Researcher: The target is the HTH-type transcriptional regulator SarZ: MNLNDNIIADIRQFNRSYTNILGLLDKHVLNTGYSFTDARVILEIGFLEQCIANNLVENLDIDRSYMSRIITKLSKDGLINKEFSTLDNRTSLIRLTPKGITLFNQLNEKSDEQIVKLLQGLSQKEIKEIHASMLLIQKTLDRLEEL

The starting design is a 90-residue minibinder: GEALKQAKAQYDQYKAQLIKLLKENNVDIDVDDLIAKIEKKGTSADRIAQTLEQAMYENGIPQISSDALGEIIKVLFEIMFFLGPIKELQ

In silico complex, binder last:
């Protein structure tokens, strides 16, 4: 199957439009006193069942020195704890504190608000169509990961 | 072609806008170096934000207002959108 320039251009334009509609930064995140990268690290720690520093460096593609500074800042602020695993002497586990879990939940709630805002002004039919289209895209992309 | 001309015009416009925003907010970063880093690390909005924030840290630039940061990230996203076609069509 030959891809043509119209298909590629349409996908590129969709990506641009979708990103612009969602917004790039939420003022509420920055009002917490944490950078976008700080917030991303908190979210990643919260999504991983067992988080080690190497997971963060690899998953986020952040320089190791910069990641170390972020981890130190978050620990000093009482958002994370760093513990050495007795099962793996070379690994330290990183966990959210109760304060960190509160921030994690706030950041996730803002993502839900962005989705609600995106869907405002659409009919129920249009919402159903977007939902079905996104599920189809996700299913197709999941196939690519398994090939 | 006409598509290359249009992409270059948009790229130049957004790059000029970026230079102005960086100057207004005292963000002293090499623009061409920043664009090159973004190309290497990824052009999604979250990757752009990460790369910019790391560059600011590396250059000792203190935190700027959330409005200014958001605008800079948005302009970078547009720059990278038009840079892709320019490189493909050359």
């Amino acid at each position: 199957m030959n891809l043509n320039d119209n298909i590629i251009a349409d996908i590129r334009q969709f990506n641009r439009s979708y990103t612009n509609i969602l917004g790039l930064l939420d003022k509420h995140v920055l009002n917490t006193g944490y950078s976008f990268t700080d917030a991303r690290v908190i979210l990643e720690i919260g999504f991983l069942e067992q988080c080690i520093a190497n997971n963060l460096v690899e998953n986020l593609d952040i320089d190791r020195s910069y990641m170390s500074r972020i981890i130190t800042k978050l620990s000093k602020d009482g958002l994370i704890n760093k513990e050495f695993s007795t099962l793996d002497n070379r690994t330290s586990l990183i966990r959210l504190t109760p304060k960190g879990i509160t921030l994690f939940n706030q950041l996730n709630e803002k993502s839900d608000e962005q989705i609600v805002k995106l869907l405002q002004g659409l009919s129920q039919k249009e919402i159903k169509e977007i939902h079905a289209s996104m599920l189809l895209i996700q299913k197709t992309l999941d196939r690519l990961e398994e090939l | 072609g006409e598509a290359l001309k249009q992409a270059k015009a948009q790229y130049d416009q957004y790059k000029a806008q970026l230079i102005k925003l960086l100057k207004e907010n005292n963000v002293d970063i090499d623009v061409d170096d920043l664009i090159a880093k973004i190309e290497k690390k990824g052009t999604s909005a979250d990757r752009i934000a990460q790369t910019l924030e790391q560059a600011m840290y590396e250059n000792g630039i203190p935190q700027i207002s959330s409005d200014a940061l958001g605008e800079i990230i948005k302009v970078l996203f547009e720059i990278m959108f038009f840079l892709g076609p320019i490189k493909e069509l050359q």

How does it sit on the target?

Modeller: All structures and binding outcomes here are computed, not measured. On binder helix 3, D46, A49 and E53 surround target F36, R47 and Q50 hydrogen-bond to the backbone of target L60, and Q54 and Y57 meet target Y66. On helix 4, F77, E78, F81 and F82 gather around target R16.

Researcher: The first round is F77I. Binder F77 rests against target R16 and T19. How would F77I change the interaction?

Modeller: It likely wouldn't change predicted binding. Isoleucine keeps T19 but loses R16, suggesting that the ring's extra reach adds little. The starting sequence remains the working design.

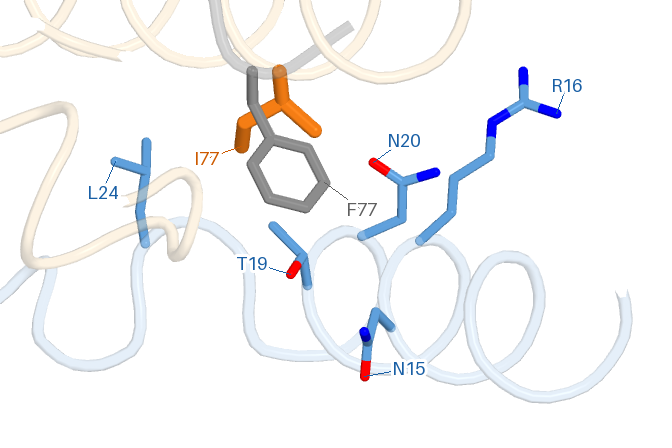
F77I with target N15, R16, T19, N20 and L24; close-ups show the old side chain gray, the new one orange and target residues blue. Here and below, any dashes link polar atoms that lie close in one sampled model; the text counts only contacts that most of the models share.

Researcher: Binder D67 and E78 form salt bridges with target K27 and R16 respectively, and P85 touches target R12. Is D67S+E78Q+P85D predicted to bind more strongly?

Modeller: No, it appears to bind more weakly, and is dropped. Removing both salt-bridging charges could be the cost, but the variant has no reliable placement, and no single substitution can be blamed.

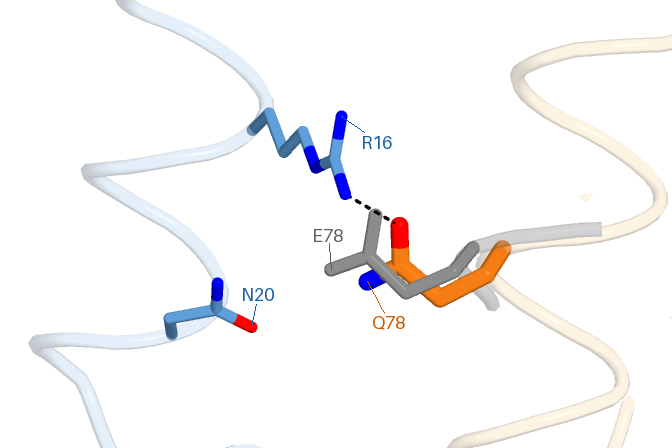
E78Q with target R16 and N20.

Researcher: Binder R47 bonds to the backbone of target L60, while Q54 and P85 lie against target Y66 and R12. Does R47E+Q54R+P85Q gain or lose affinity?

Modeller: It loses predicted affinity, so the working design stands. The pose is too uncertain to read contacts from. Reversing the charge at position 47, near acidic target D61, is one possible cause.

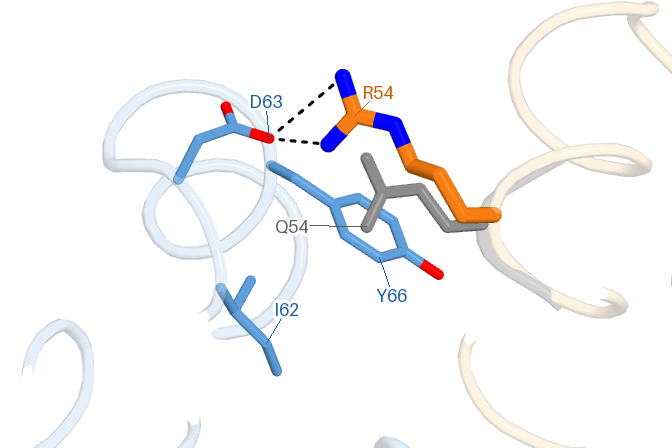
Q54R with target I62, D63 and Y66.

Researcher: Binder I73 touches target L25, P85 touches target R12, and E88 has no stable partner. Will I73V+P85Q+E88R let the binder engage more strongly?

Modeller: Yes, more strongly in the prediction, and this becomes the working design. V73 loses L25 and Q85 only grazes R12, but R88 hydrogen-bonds to the backbone of target D5 and lies along I8 and R12. Binder Q63 also picks up target S35. Arginine's reach may outweigh its like charge beside R12, though its contribution isn't isolated.

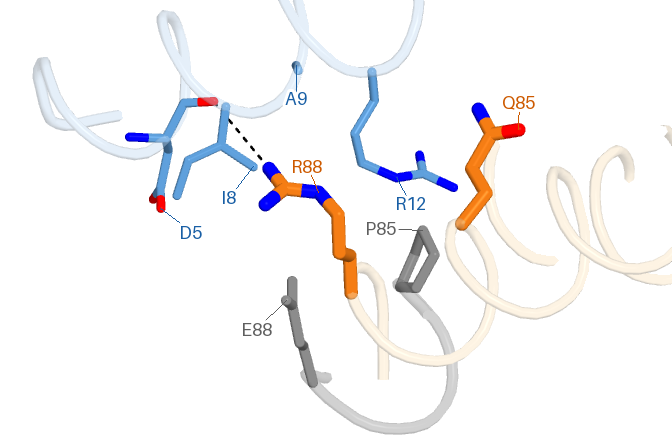
E88R and P85Q with target D5, I8, A9 and R12.

Researcher: Binder F81 sits against target R12 and R16, with a backbone hydrogen bond to R12. Is complex formation favoured or disfavoured by F81Y?

Modeller: Neither; predicted binding is about the same. Tyrosine keeps those contacts and adds a hydrogen bond to target Q13, which may merely replace one to water. F81 stays.

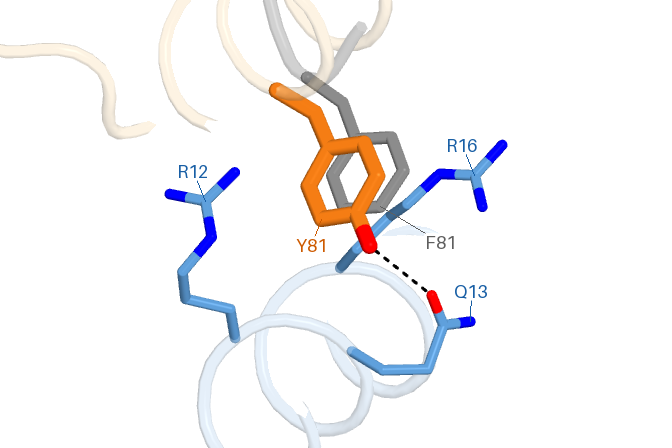
F81Y with target R12, Q13 and R16.

Researcher: In the working design, binder K41 and A45 just brush target D61 and T19 respectively, and K74 has no lasting contact. With K41L+A45S+K74M, should we expect improvement?

Modeller: No, expect a large decline; none is kept. L41 still brushes D61, S45 grazes target T19 and G23, and M74 meets target N20. Binder R88 loses its hold on target D5 and I8. That may reflect a shift of helix 4, but the local contacts don't explain so large a drop.

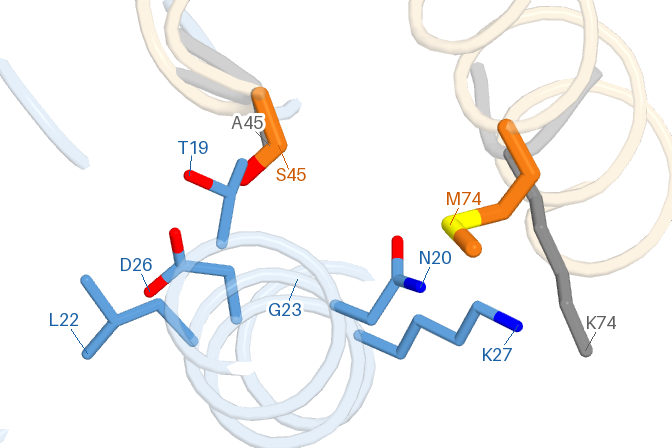
A45S and K74M with target T19, N20, G23 and their neighbours.

Researcher: Binder Q63, in a loop, leans on target S35. How would Q63W change the interaction?

Modeller: It is predicted to weaken it, so Q63 stays. Tryptophan also touches S35, leaving no clear explanation in the contacts. A bulky ring may suit this polar spot less than a flexible amide does.

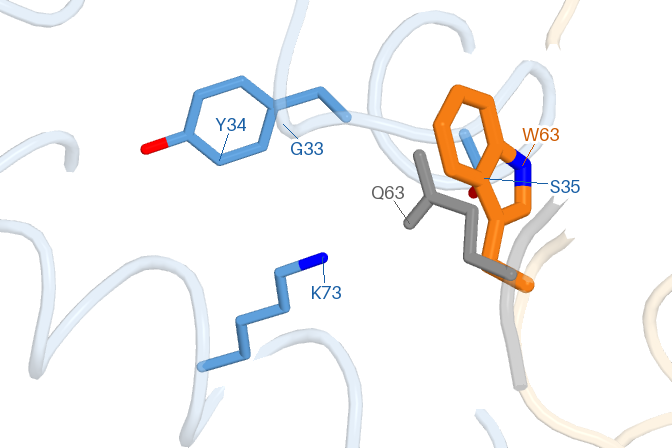
Q63W with target G33, Y34, S35 and K73.

Researcher: Binder Y57, on helix 3, lies against target Y66 and R69. Is Y57W predicted to bind more strongly?

Modeller: No, it appears comparable. Tryptophan keeps both partners and reaches target S65, but more aromatic surface seems to buy nothing here. Y57 is retained.

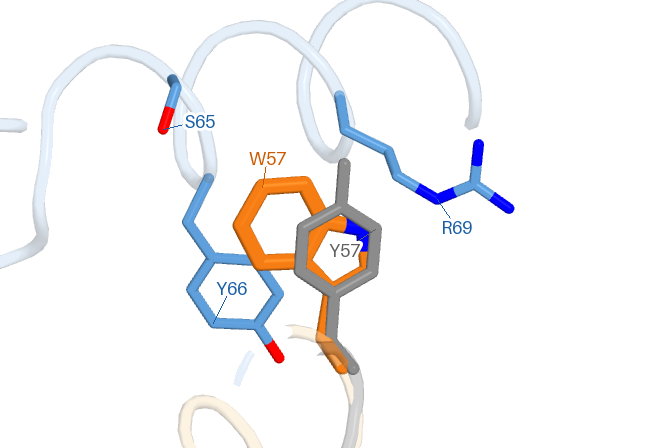
Y57W with target S65, Y66 and R69.

Researcher: Back to binder F81, against target R12 and R16. Tell me whether F81W gains or loses affinity.

Modeller: Neither; computed affinity is essentially unchanged, and F81 stays. Tryptophan touches both arginines but loses the backbone hydrogen bond. Binder F82 leaves R16 and R88 leaves target D5 and I8, while binder A49 gains target L25. Covering the arginines may be enough, and losing R88's contacts is evidently not always costly.

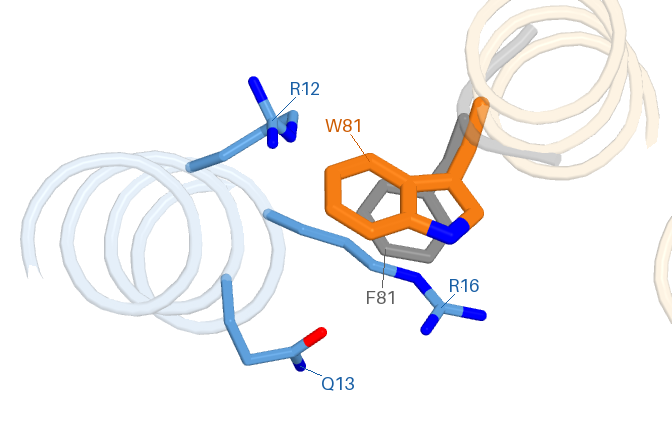
F81W with target R12, Q13 and R16.

Researcher: Y57D removes the binder ring that meets target Y66 and R69. Will it let the binder engage more strongly?

Modeller: No, about as strongly, as modelled. Aspartate still touches Y66 and forms a salt bridge with R69, so charge pairing may make up for the lost ring. The working design keeps Y57.

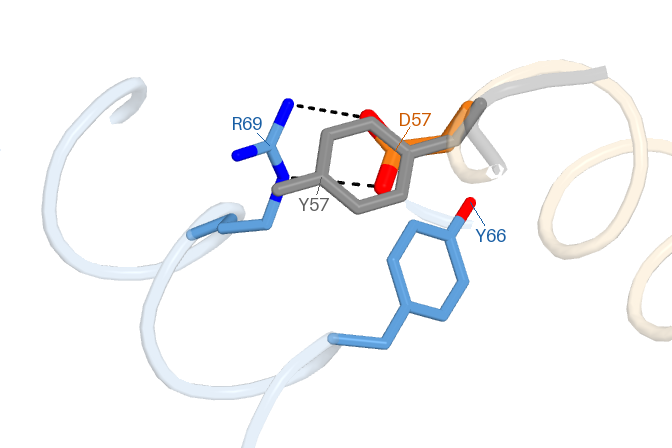
Y57D with target Y66 and R69.

Researcher: Binder R47 bonds to the backbone of target L60 and pairs with D61. Binder E53 touches target S35 and F36, and hydrogen-bonds to the F36 and T37 backbone and the T37 side chain. Binder F77 covers target R16 and T19. Is complex formation favoured or disfavoured by R47H+E53H+F77E?

Modeller: Strongly disfavoured in the prediction, so the set is discarded. No dependable pose emerges. A carboxylate can accept hydrogen bonds from neighbouring backbone amides in a way histidine copies poorly, which makes E53H a suspect, but the other substitutions may contribute.

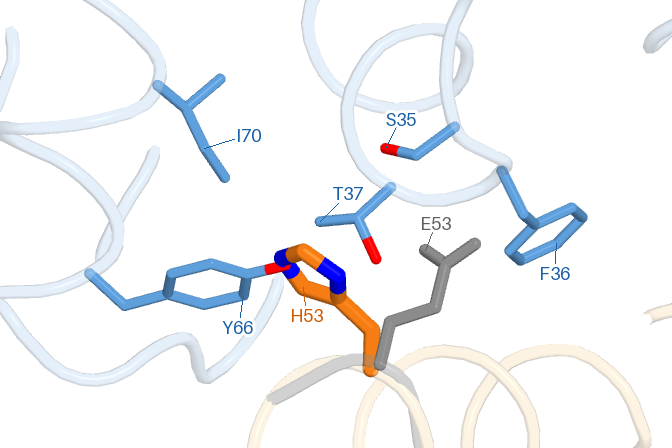
E53H, with the variant laid onto the earlier design's pose, beside target S35, F36, T37, Y66 and I70.

Researcher: Binder D46 touches target F36. Binder Q50 hydrogen-bonds to target R40 and the backbone of L60 and D61, and touches I62. Binder K74 has no settled partner. If we introduced D46S+Q50E+K74R, should we expect improvement?

Modeller: No, expect a decline, leaving the working design as it is. S46 loses F36, E50 rests on F36 and R40 without glutamine's hydrogen bonds, and R74 reaches target L24. Binder F81 gains target Q13, while Q63 loses target S35. Glutamate cannot donate to backbone carbonyls and may be costly to bury, though this round doesn't isolate it.

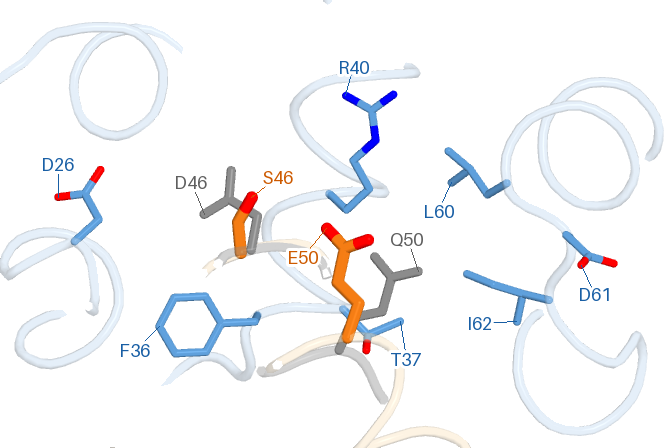
Q50E and D46S with target F36, R40, L60, D61, I62 and their neighbours.

Researcher: Binder F82, on helix 4, lies against target R16. How would F82N change the interaction?

Modeller: It likely wouldn't change modelled binding, and isn't kept. Asparagine makes no stable contact. Binder K41 takes over from R47 in the salt bridge to target D61, and Q85 hydrogen-bonds to target R12. Either these shifts compensate or the ring contributes little.

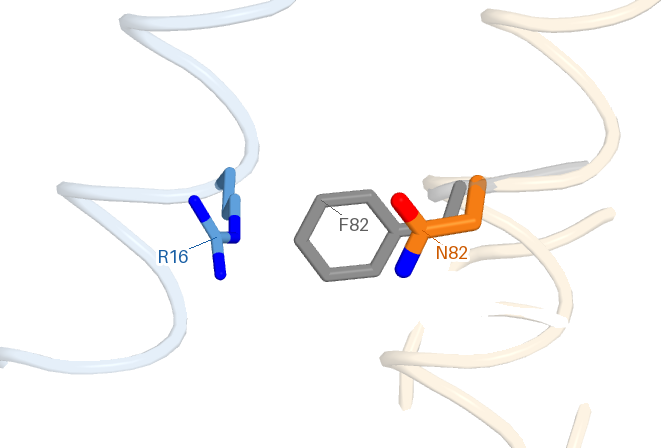
F82N with target R16.

Researcher: F82L replaces that same ring beside target R16 with an aliphatic side chain. Is it predicted to bind more strongly?

Modeller: No, it appears comparable, so F82 stays. Leucine also loses R16, while binder A49 gains target L25. With polar and nonpolar replacements both tolerated, position 82 looks peripheral.

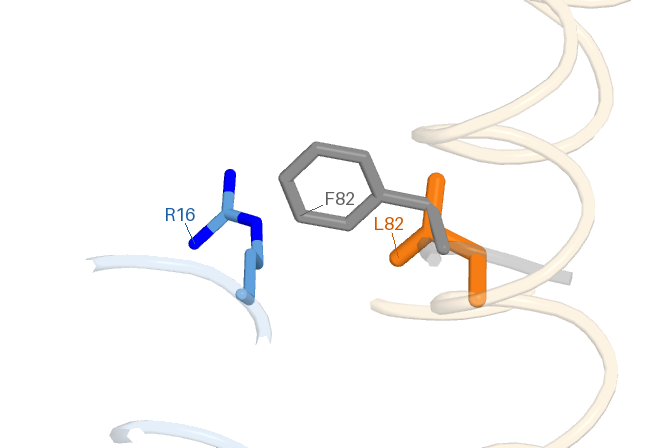
F82L with target R16.

Researcher: Y57G removes the binder side chain facing target Y66 and R69. Does that variant gain or lose affinity?

Modeller: It loses predicted affinity and is set aside. Glycine holds neither partner. Binder Q54 gains a hydrogen bond to target D63, but binder E58 comes close to that like charge. Since tryptophan and aspartate are tolerated, the position probably needs some side chain that reaches Y66 and R69. Glycine may also loosen the helix.

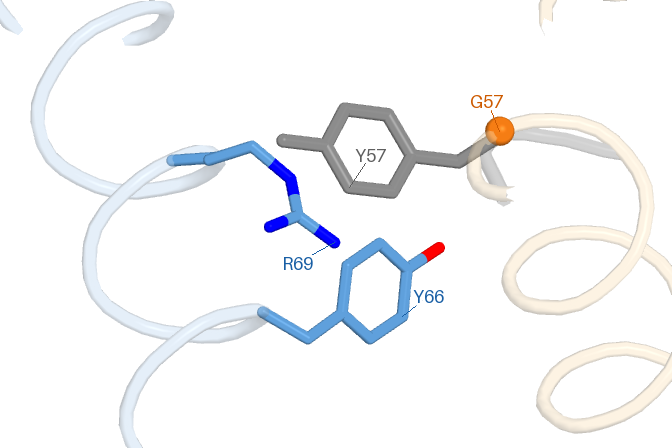
Y57G with target Y66 and R69.

Researcher: Binder Q50 hydrogen-bonds to target R40, L60 and D61, and touches I62. Will Q50I let the binder engage more strongly?

Modeller: Yes, more strongly by prediction, and it joins the working design. Isoleucine gives up those hydrogen bonds and nestles against target F36 and I62. Binder K41 now pairs with D61, while R47 trades that salt bridge for a hydrogen bond to the D61 backbone. Burying a nonpolar side chain between hydrophobic neighbours probably pays better than polar bonds that compete with water.

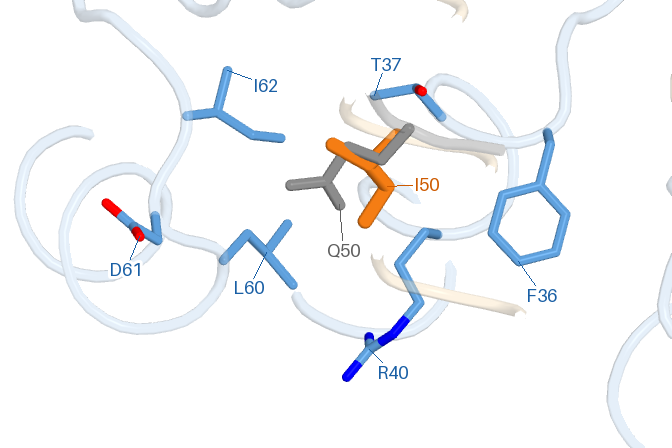
Q50I with target F36, T37, R40, L60, D61 and I62.

Researcher: Which design is best overall?

Modeller: The one carrying Q50I+I73V+P85Q+E88R. It is predicted to bind far better than the start, with a confidently modelled interface.

Its sequence is: GEALKQAKAQYDQYKAQLIKLLKENNVDIDVDDLIAKIEKKGTSADRIAITLEQAMYENGIPQISSDALGEIVKVLFEIMFFLGQIKRLQ

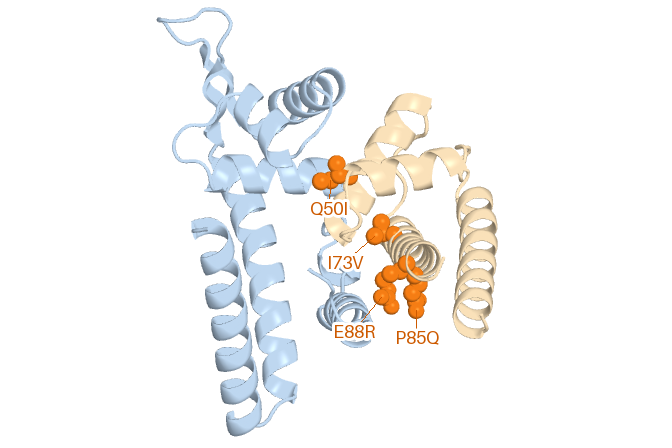
The whole final complex, with the target pale blue, the binder pale orange and side chains that differ from the start as orange spheres.

Researcher: What does this target want from a binder?

Modeller: On helix 3, the predictions favour a nonpolar side chain at binder position 50, against target F36 and I62, and an aromatic or acidic one at 57, reaching target Y66 and R69. They also support keeping binder E53 at the backbone of target F36 and T37, and R47 beside target L60 and D61, though that evidence comes from combined substitutions.

On helix 4, they favour binder E78 opposite target R16, and R88, which finally forms a salt bridge with target D5 and touches I8; neither is tested alone. Position 81 accepts phenylalanine, tyrosine or tryptophan over the target's arginines, 77 tolerates isoleucine, and 82 is permissive.

They disfavour glycine at 57, tryptophan at 63, and especially K41L+A45S+K74M and R47H+E53H+F77E. An added hydrogen bond or a larger ring does not by itself promise better predicted binding.